Interviewer: What surface of the target does the binder cover?

Designer: It covers one face of a bacterial HTH cro/C1-type domain-containing protein, made of helices and the loops between them. The face is mixed: basic and acidic side chains sit close together, glutamines lie among them, and a smaller greasy patch lies to one side. Helix-turn-helix domains of this kind typically bind DNA. The binder is an antibody Fv, a VH paired with a VL. Everything said here about structure or binding is a structural model's computed prediction, plausible but not tested by measurement.

Interviewer: Here are the sequences, with residues numbered sequentially along each chain.

Target: MGEMKLGSRIRELREQMGLSQAQLASHAHVSQGYLCQLEREEVKNPSAAILLRLASSLYVDPHELLDAAGYTPVRSVSRKGGNNYEAKVDPDLLKFLADLSQEQQRYILLLLESMEQRLDTLPKR

Starting VH and VL: VH: DVQLQESGPGLVKPSQSLSLTCTVTGYSIESKNNRNWIRQFPGNKLEWMGYIVTEDWTGYNPSLKSRISITRDTSKNQFFLQLNSVTTEDTATYYCAIFYNKFFYWGQGTLVTVSA VL: DIVLTQSPTIMSVSPGEKVTLTCSASSSIDDDYMYWYQQKPGSSPKVWIYSGSNLASGVPARFSGSGSGTSYSLTISSMEAEDAASYFCLQTHSEPLTFGGGTKLELK

Modelled complex:
């Protein structure tokens, strides 16, 4: 089985740590009601930002939760095709990213994808 | 098997601080386990006091407000309770407990009497 | 705070009789976070039922747990002498974690 349901995985990790929903929700800065719905698989498009906060509180690599939620796997990010992304990216940003490990780069990409989704909810200028 | 043992003074004077140690043996507990203090009053009423996961991740029963502090020393496999400004109403049997694999694992309990 | 109310405070039961202990919550609880503990004098509480209906290891099959929302029960199908103890419900659904006041079960 390649994928575990997101809610079940979060519940499993929380219970392994011995945490109540209230305790995890408080530490991750999410509402307990949202966490309850998430664990019951009642949230169809969970926020990547919330999943990153939950992964941080649960001490797991964010890809475990983001993959289960259907976000782009890190391994597919590492395959660029033939495009020259260096020409389209600020060279100072590229240098910063190049100094990071692949796992750190993967984490930053997931954070940036979360920010893009939030920006799409704002009025365009 | 995980074993928990409470230790500390059994008698504390009013207005002083109650300090207890929980020593965990028989198993190496991960640094992020949920460590709790629970007390049982005369008359058998149980009260959850609070917990610690890490130094930055604690939670306390509002009934104890700013009187309670829970800390840990993971290198010694210990965690601690401090309850300030005690009164005779704080007389109870104090238990340490770890929530692990869906269960609380309780210590044996230690009676603390608050009396002049 | 979720208040758990257990009634009666003391119950005396003859051997072989069915026992039902109740625990009422002041607000709805996900039953996965409802527990029952047994305590005998001189000992720490022991988990008896977890997640509303699951028996802890070593608990005799004559015990069962049921309920949802605000109403929970522990049932003993046939009372035995070793079942005389105090029984507490516990909720871990919300902070602060709270216990019921307990029911002392005595053998008549």
């Amino acid at each position: 089985m390649g994928e575990m349901k997101l809610g079940s995985r979060i519940r499993e990790l929380r219970e392994q740590m011995g945490l109540s929903q209230a305790q995890l929700a408080s530490h991750a800065h999410v509402s307990q009601g949202y966490l309850c719905q998430l664990e019951r698989e009642e949230v169809k498009n969970p926020s990547a930002a919330i999943l990153l906060r939950l992964a941080s509180s649960l001490y797991v690599d964010p890809h475990e939760l983001l993959d289960a939620a259907g976000y782009t796997p890190v391994r597919s990010v590492s395959r660029k095709g033939g495009n020259n992304y260096e020409a389209k990216v600020d060279p100072d940003l590229l240098k910063f990213l190049a100094d990071l490990s692949q796992e750190q780069q993967r984490y930053i990409l997931l954070l940036l994808e979360s920010m893009e989704q939030r920006l799409d909810t704002l009025p365009k200028r | 098997d995980v074993q928990l043992q409470e230790s500390g003074p059994g008698l504390v004077k009013p207005s002083q601080s109650l300090s207890l140690t929980c020593t965990v043996t028989g198993y190496s507990i991960e640094s992020k386990n949920n460590r709790n203090w629970i007390r049982q009053f005369p008359g058998n009423k149980l009260e959850w006091m609070g917990y610690i996961v890490t130094e930055d991740w604690t939670g306390y029963n509002p009934s104890l407000k700013s009187r309670i502090s829970i800390t840990r020393d993971t290198s010694k496999n210990q965690f601690f309770l401090q309850l300030n400004s005690v009164t005779t109403e704080d007389t109870a049997t104090y238990y340490c407990a770890i929530f692990y694999n869906k269960f609380f694992y309780w210590g044996q309990g230690t009676l603390v009497t608050v009396s002049a | 705070d979720i208040v758990l109310t257990q009634s009666p405070t003391i119950m005396s039961v003859s051997p072989g009789e069915k026992v039902t202990l109740t625990c009422s919550a002041s607000s709805s609880i996900d039953d996965d976070y409802m527990y029952w503990y047994q305590q005998k004098p001189g000992s720490s509480p022991k988990v008896w039922i977890y997640s509303g209906s699951n028996l802890a290891s070593g608990v005799p099959a004559r015990f069962s747990g049921s309920g949802s929302g605000t109403s929970y029960s522990l049932t003993i199908s046939s009372m035995e002498a070793e079942d005389a103890a105090s029984y507490f419900c516990l909720q871990t659904h919300s902070e602060p974690l709270t216990f019921g006041g307990g029911t002392k079960l005595e053998l008549k």

Interviewer: How does the starting design sit on that face?

Designer: In the model, VH Trp57 covers the greasy patch, packing on the target's Met17, Leu19, His27, Ser57 and Tyr59. VH Asn34, Tyr51 and Phe99 sit over Gly18 and Gln23. VL supplies acids: Asp30 pairs with Arg40 and Asp32 with Arg11. This is the first parent sequence, and each edit is judged against the parent of its moment.

Interviewer: Round one is H93Y in the third VL loop. Would that variant bind the target less well than the parent sequence?

Designer: No, it is predicted to bind about as well. The backbone of VL His93 hydrogen-bonds to the target's Gln32, and Tyr93 keeps no lasting contact. That bond probably contributes little. The parent sequence stays unchanged.

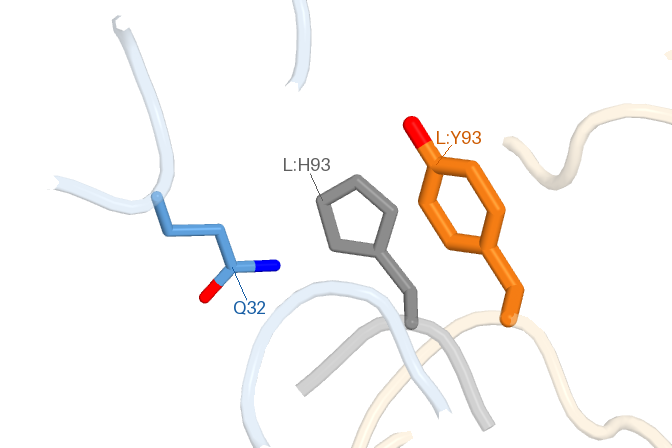
Close-up of VL H93Y, with the old side chain gray, the new one orange and the target's Gln32 blue. Only one of the repeated predictions is pictured each time, with dashes for its possible hydrogen bonds; only those that persist from model to model count as bonds in the text.

Interviewer: Round two pairs V53W in the second VH loop with D32Q in the first VL loop. Will V53W + D32Q let the binder engage the target more strongly?

Designer: No, far less strongly, by prediction. VH Val53 only grazes the target's Met17 and Leu19, while VL Asp32 packs on Arg11 and forms a salt bridge with it. The model can't place either new side chain reliably. Glutamine has no charge to offer Arg11, which may be part of the loss, but the two edits can't be separated. The parent sequence stays.

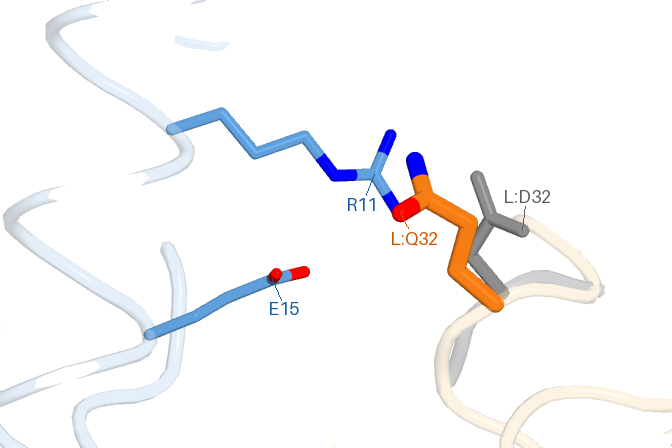
Close-up of VL D32Q, laid onto the earlier design's pose, with the target's Arg11 and Glu15.

Interviewer: Round three is Y51Q, in the second VH loop. Does it do anything to binding at all?

Designer: Yes, it is predicted to weaken it greatly. VH Tyr51 packs on the target's Gln23, and the model has no dependable position for Gln51. The likely cost is the aromatic ring, which glutamine lacks. The edit is dropped.

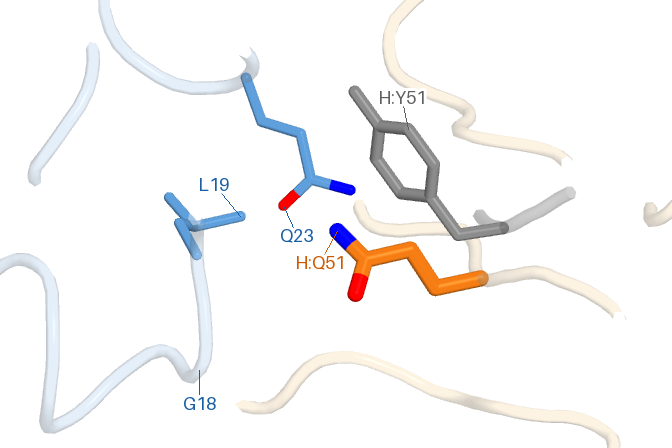
Close-up of VH Y51Q, with the target's Gly18, Leu19 and Gln23.

Interviewer: Round four is Y33V, in the first VL loop. Would this variant bind less well than the parent sequence?

Designer: No, about as well, the model expects. VL Tyr33 hydrogen-bonds to the target's Arg14 and packs on Arg14 and Gln21. Val33 holds none of that, and neighboring VL Asp32 ends up near Glu15, a like charge. On contacts alone I'd expect a loss, so they don't explain this result. The parent sequence is kept.

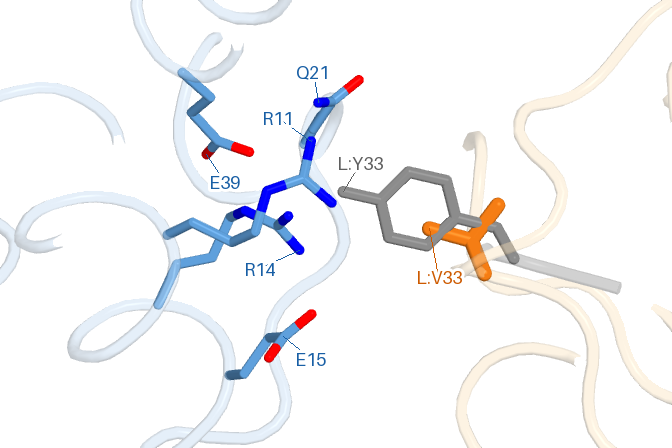
Close-up of VL Y33V, with the target's Arg11, Arg14, Glu15, Gln21 and Glu39.

Interviewer: Round five is F99R, in the third VH loop. Will it let the binder engage the target more strongly?

Designer: Yes, far more strongly, by prediction. Both VH Phe99 and Arg99 pack on the target's Gly18, so that contact doesn't account for the gain. What changes is nearby: VH Tyr100 now packs on Gln16, while VL Asp32 keeps its salt bridge to Arg11 but loses its packing there. The new Tyr100 contact may be part of the benefit. F99R is carried forward, so the parent sequence now has Arg99.

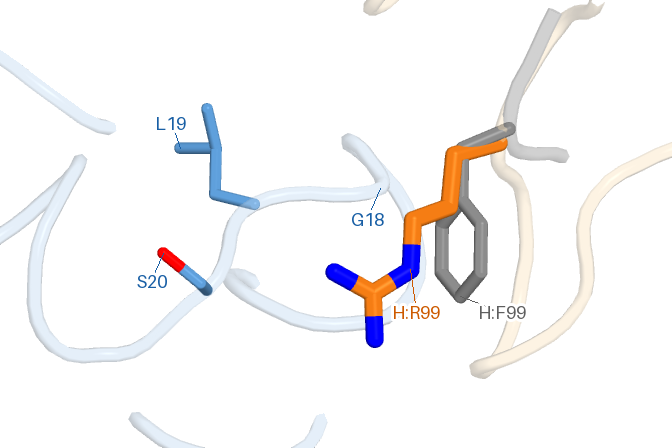
Close-up of VH F99R, with the target's Gly18, Leu19 and Ser20.

Interviewer: Round six returns to VH position 51 with Y51S. Does that do anything to binding?

Designer: Yes, it is predicted to weaken it greatly. Tyr51's packing on the target's Gln23 disappears, and Ser51 makes no lasting contact. Serine is probably too small to replace the ring. Tyr51 stays.

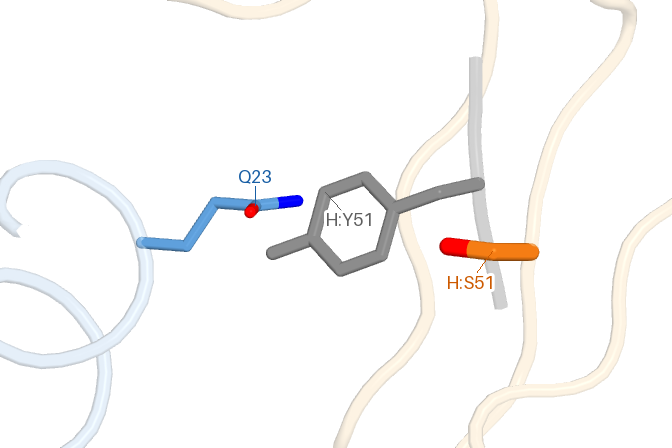
Close-up of VH Y51S, with the target's Gln23.

Interviewer: Round seven is R99Y, on the new parent sequence. Would it bind less well?

Designer: Yes, far less well, according to the model. VH Arg99 packs on the target's Gly18, and Tyr99 has no position the model trusts. Tyrosine gives up arginine's positive charge and flexible length, which may matter here. Arg99 stays.

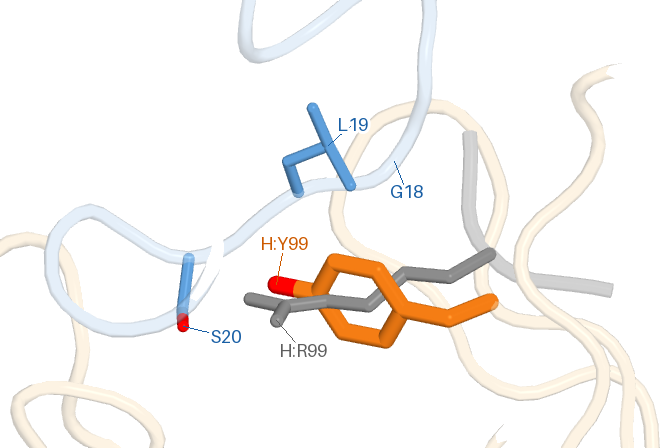
Close-up of VH R99Y, with the target's Gly18, Leu19 and Ser20.

Interviewer: Round eight is N34S, in the first VH loop. Will it let the binder engage the target more strongly?

Designer: No, about as strongly, by prediction. In the parent sequence, the backbone of VH Asn34 bonds to the backbone of the target's Met17. Its side chain hydrogen-bonds to Gly18's backbone, and the residue also packs on Gly18 and hydrogen-bonds to Gln23. Ser34 keeps the Met17 bond and the packing but loses the other two bonds. Elsewhere, VH Asn33 gains a hydrogen bond to Gln16's backbone, and VH Trp57 packs on Leu24. Those gains may offset the losses. The edit isn't adopted.

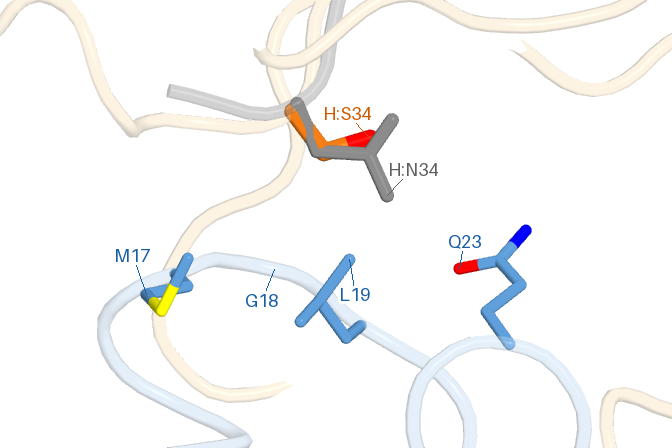
Close-up of VH N34S, with the target's Met17, Gly18, Leu19 and Gln23.

Interviewer: Round nine joins N33V in the first VH loop with E95N in the third VL loop. Does N33V + E95N do anything to binding?

Designer: Yes, it is predicted to strengthen it. VH position 33 touches the target's Met17 only lightly, before and after. VL Glu95 hydrogen-bonds to Gln23 and packs on it, whereas Asn95 packs on Ala22 instead. VH Lys32 also loses its packing on Met17. These contacts don't explain the gain or show which edit provides it. Both are carried forward, so the parent sequence now has VH Val33, VH Arg99 and VL Asn95.

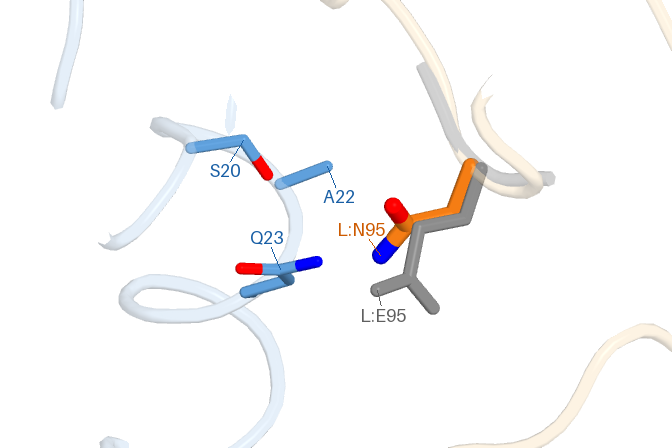
Close-up of VL E95N, with the target's Ser20, Ala22 and Gln23.

Interviewer: Round ten combines VH T54D with VL N95V. Would that variant bind less well than the parent sequence?

Designer: Yes, far less well, the model predicts. VH Thr54 only brushes the target's Tyr59, while Asp54 hydrogen-bonds to it. VL Asn95 packs on Ala22, but Val95 just skims Ser20, Ala22 and Gln23. VL Asp32 also comes near Glu15, acid against acid. That repulsion may contribute, though the blame can't be split between the edits. Neither is kept.

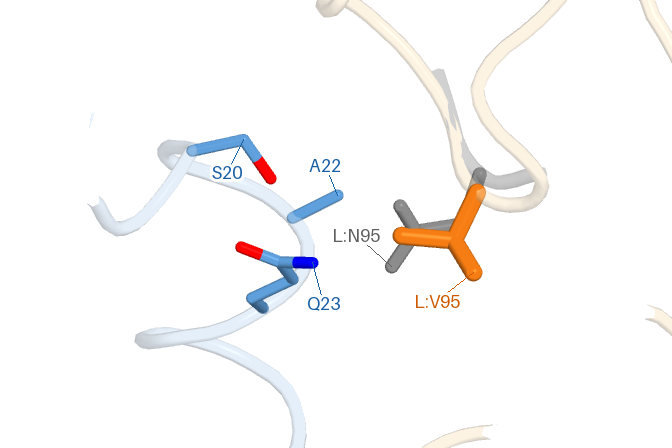
Close-up of VL N95V, with the target's Ser20, Ala22 and Gln23.

Interviewer: Round eleven is VL D32E, which keeps the negative charge. Will it let the binder engage the target more strongly?

Designer: No, less strongly, by prediction. Both VL Asp32 and Glu32 form a salt bridge with the target's Arg11. But Glu32 also sits close to the like-charged Glu15, and VL Tyr33 loses its hydrogen bond to Arg14. The longer acid probably brings its charge too near Glu15. Asp32 stays.

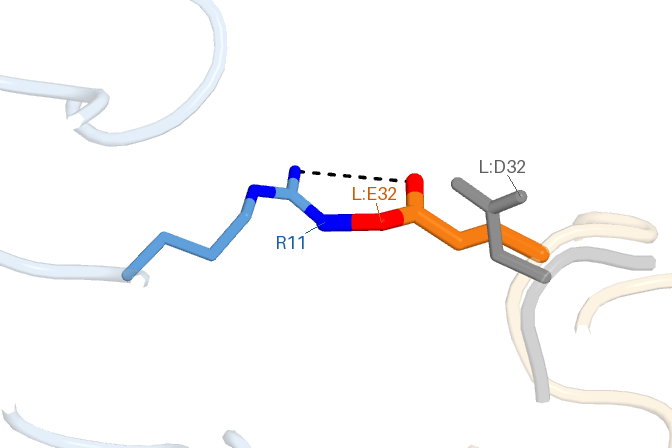
Close-up of VL D32E, with the target's Arg11.

Interviewer: Round twelve pairs VH W57F with VL N95E. Does W57F + N95E do anything to binding?

Designer: Not really; it is predicted to be neutral. VH Trp57 packs on the target's Met17, Leu19, Leu24, His27, Ser57 and Tyr59, while the smaller Phe57 reaches only Leu19, Gln23 and His27. VL Glu95 trades Asn95's packing on Ala22 for a hydrogen bond and packing on Gln23. VH Thr54 now bonds to and packs on Tyr59, and the backbone of VH Asp56 bonds to His27. These new contacts may make up for the smaller ring. The parent sequence stays.

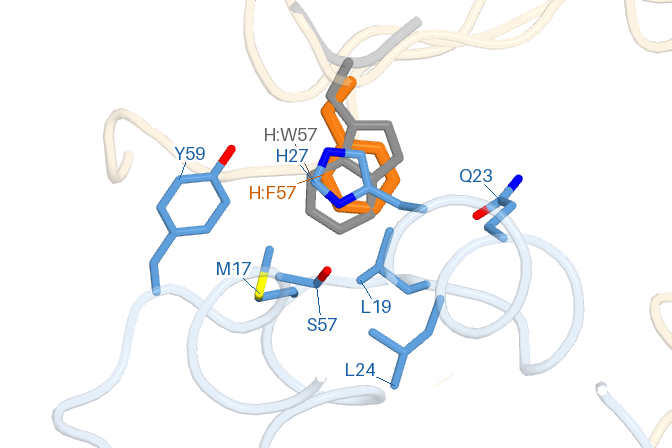
Close-up of VH W57F, with the target's Met17, Leu19, Gln23, Leu24, His27, Ser57 and Tyr59.

Interviewer: Round thirteen is VL N95D alone. Would it bind less well?

Designer: No, about as well, by prediction. VL Asn95 packs on the target's Ala22, and Asp95 instead hydrogen-bonds to Gln23 and packs on it. One modest polar contact seems to replace another. Asn95 is retained.

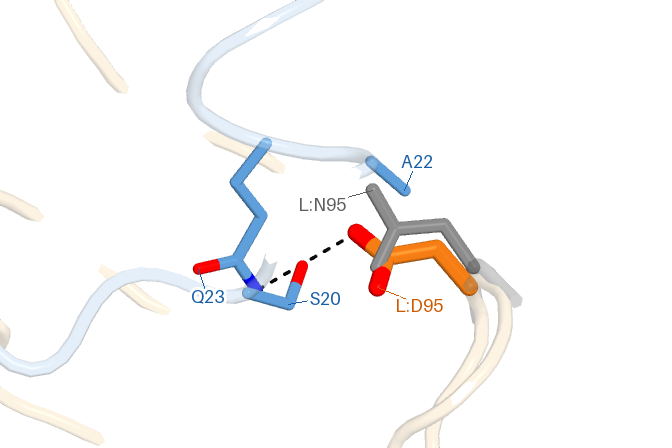
Close-up of VL N95D, with the target's Ser20, Ala22 and Gln23.

Interviewer: Round fourteen joins VH K32P with VL N95E. Will K32P + N95E let the binder engage the target more strongly?

Designer: No, less strongly, the model expects. VH Lys32 and Pro32 both pack on the target's Tyr59, and VL Glu95 again swaps Ala22 for Gln23. N95E also appears in the neutral round twelve, so K32P is the likelier culprit, perhaps because proline is rigid and uncharged. That remains a suspicion, since K32P is never tried alone. Neither edit is kept.

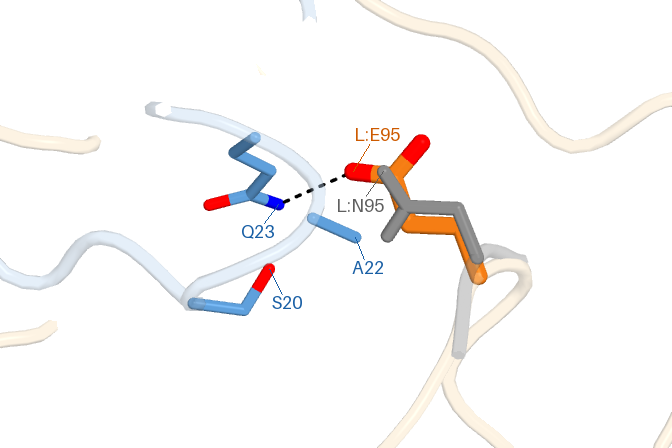
Close-up of VL N95E, with the target's Ser20, Ala22 and Gln23.

Interviewer: Round fifteen is Y51Q + W57F, both in the second VH loop. Does the pair do anything to binding?

Designer: Yes, it is predicted to weaken it. VH Gln51 still packs on the target's Gln23, as Tyr51 does. Phe57 keeps Leu19 and His27, adds Gln23 and loses the rest of Trp57's contacts. VH Thr54 again engages Tyr59, and VH Asp56's backbone bonds to His27. Losing two large aromatic side chains probably costs more than those contacts return, though the pair can't be divided. The parent sequence stays.

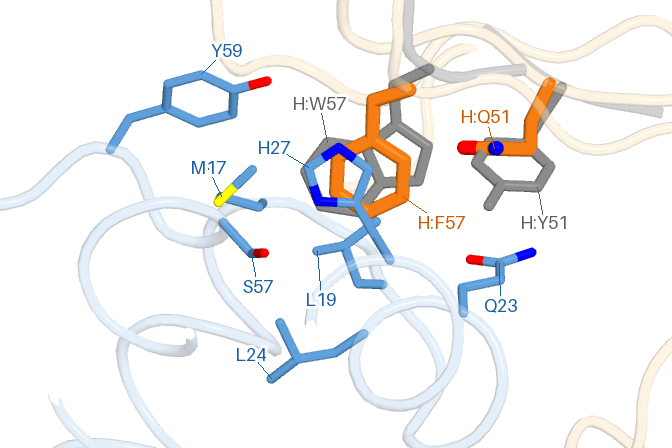
Close-up of VH W57F and Y51Q, with the target's Met17, Leu19, Gln23, Leu24, His27, Ser57 and Tyr59.

Interviewer: Round sixteen is V53T + R99S, both in VH. Would that variant bind less well than the parent sequence?

Designer: Yes, far less well, by prediction. VH Thr53 grazes only the target's Leu19, where Val53 also grazes Met17. Ser99 packs on Gly18 as Arg99 does, and its side chain adds a hydrogen bond to Gly18's backbone. VH Lys32 bonds to Tyr59's backbone, VH Glu55 packs on Tyr59, and VL Tyr33 bonds to Glu39. But VH Trp57 loses Met17 and Leu19, and that lost greasy packing may outweigh the polar gains. The edits can't be told apart, and neither is kept.

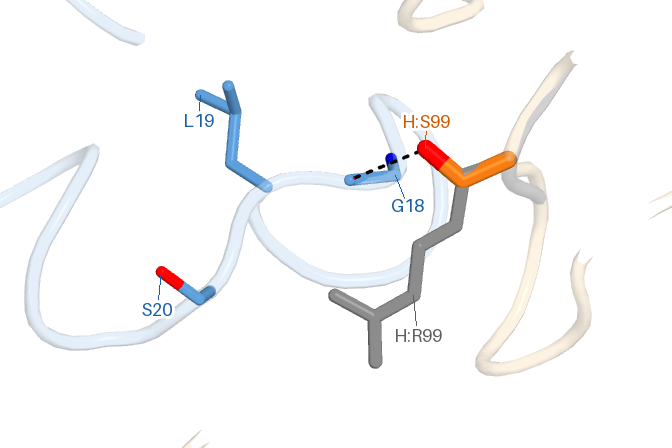
Close-up of VH R99S, with the target's Gly18, Leu19 and Ser20.

Interviewer: Which design comes out best overall?

Designer: The parent sequence from round nine, carrying VH N33V, VH F99R and VL E95N. It is predicted to bind far better than the start, with moderate confidence in its modelled interface.

Best VH and VL: VH: DVQLQESGPGLVKPSQSLSLTCTVTGYSIESKVNRNWIRQFPGNKLEWMGYIVTEDWTGYNPSLKSRISITRDTSKNQFFLQLNSVTTEDTATYYCAIRYNKFFYWGQGTLVTVSA VL: DIVLTQSPTIMSVSPGEKVTLTCSASSSIDDDYMYWYQQKPGSSPKVWIYSGSNLASGVPARFSGSGSGTSYSLTISSMEAEDAASYFCLQTHSNPLTFGGGTKLELK

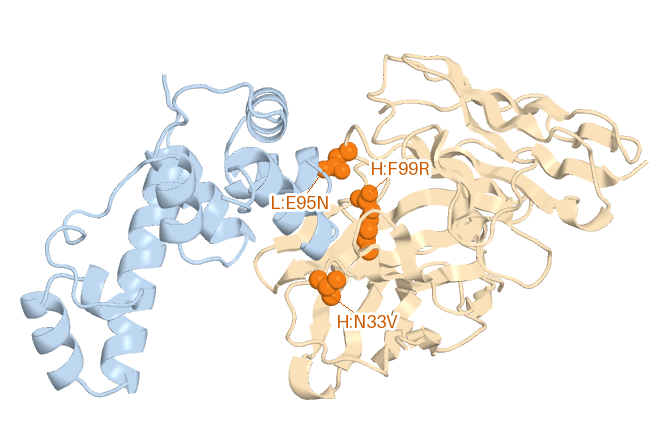
The whole final complex, target pale blue and binder pale orange, with the side chains that differ from the start as orange spheres.

Interviewer: So what does this target want from a binder?

Designer: The predictions favor a large aromatic at VH 51, over Gln23: glutamine and serine each cost a great deal there alone. At VH 99, beside Gly18, they favor arginine. Phenylalanine and tyrosine do far worse, and serine does too, though only alongside V53T. Touching Gly18 is clearly not enough.

VL 32 wants a short acid facing Arg11. Glutamate is weaker, probably because Glu15 is close by, and glutamine appears only in a losing pair. At VH 57, tryptophan covers the greasy patch well, yet phenylalanine can be tolerated in the right company.

VL 95 accepts asparagine or aspartate equally, and probably glutamate; valine is suspect, but only from a pair. VL 93, VL 33 and VH 34 look forgiving in the single edits tried. Valine at VH 33 belongs to a winning pair, so its own value is unknown, and proline at VH 32 is best avoided until it is tested alone. Above all, avoid giving up the ring at VH 51 or the arginine at VH 99, and avoid pushing negative charge toward Glu15.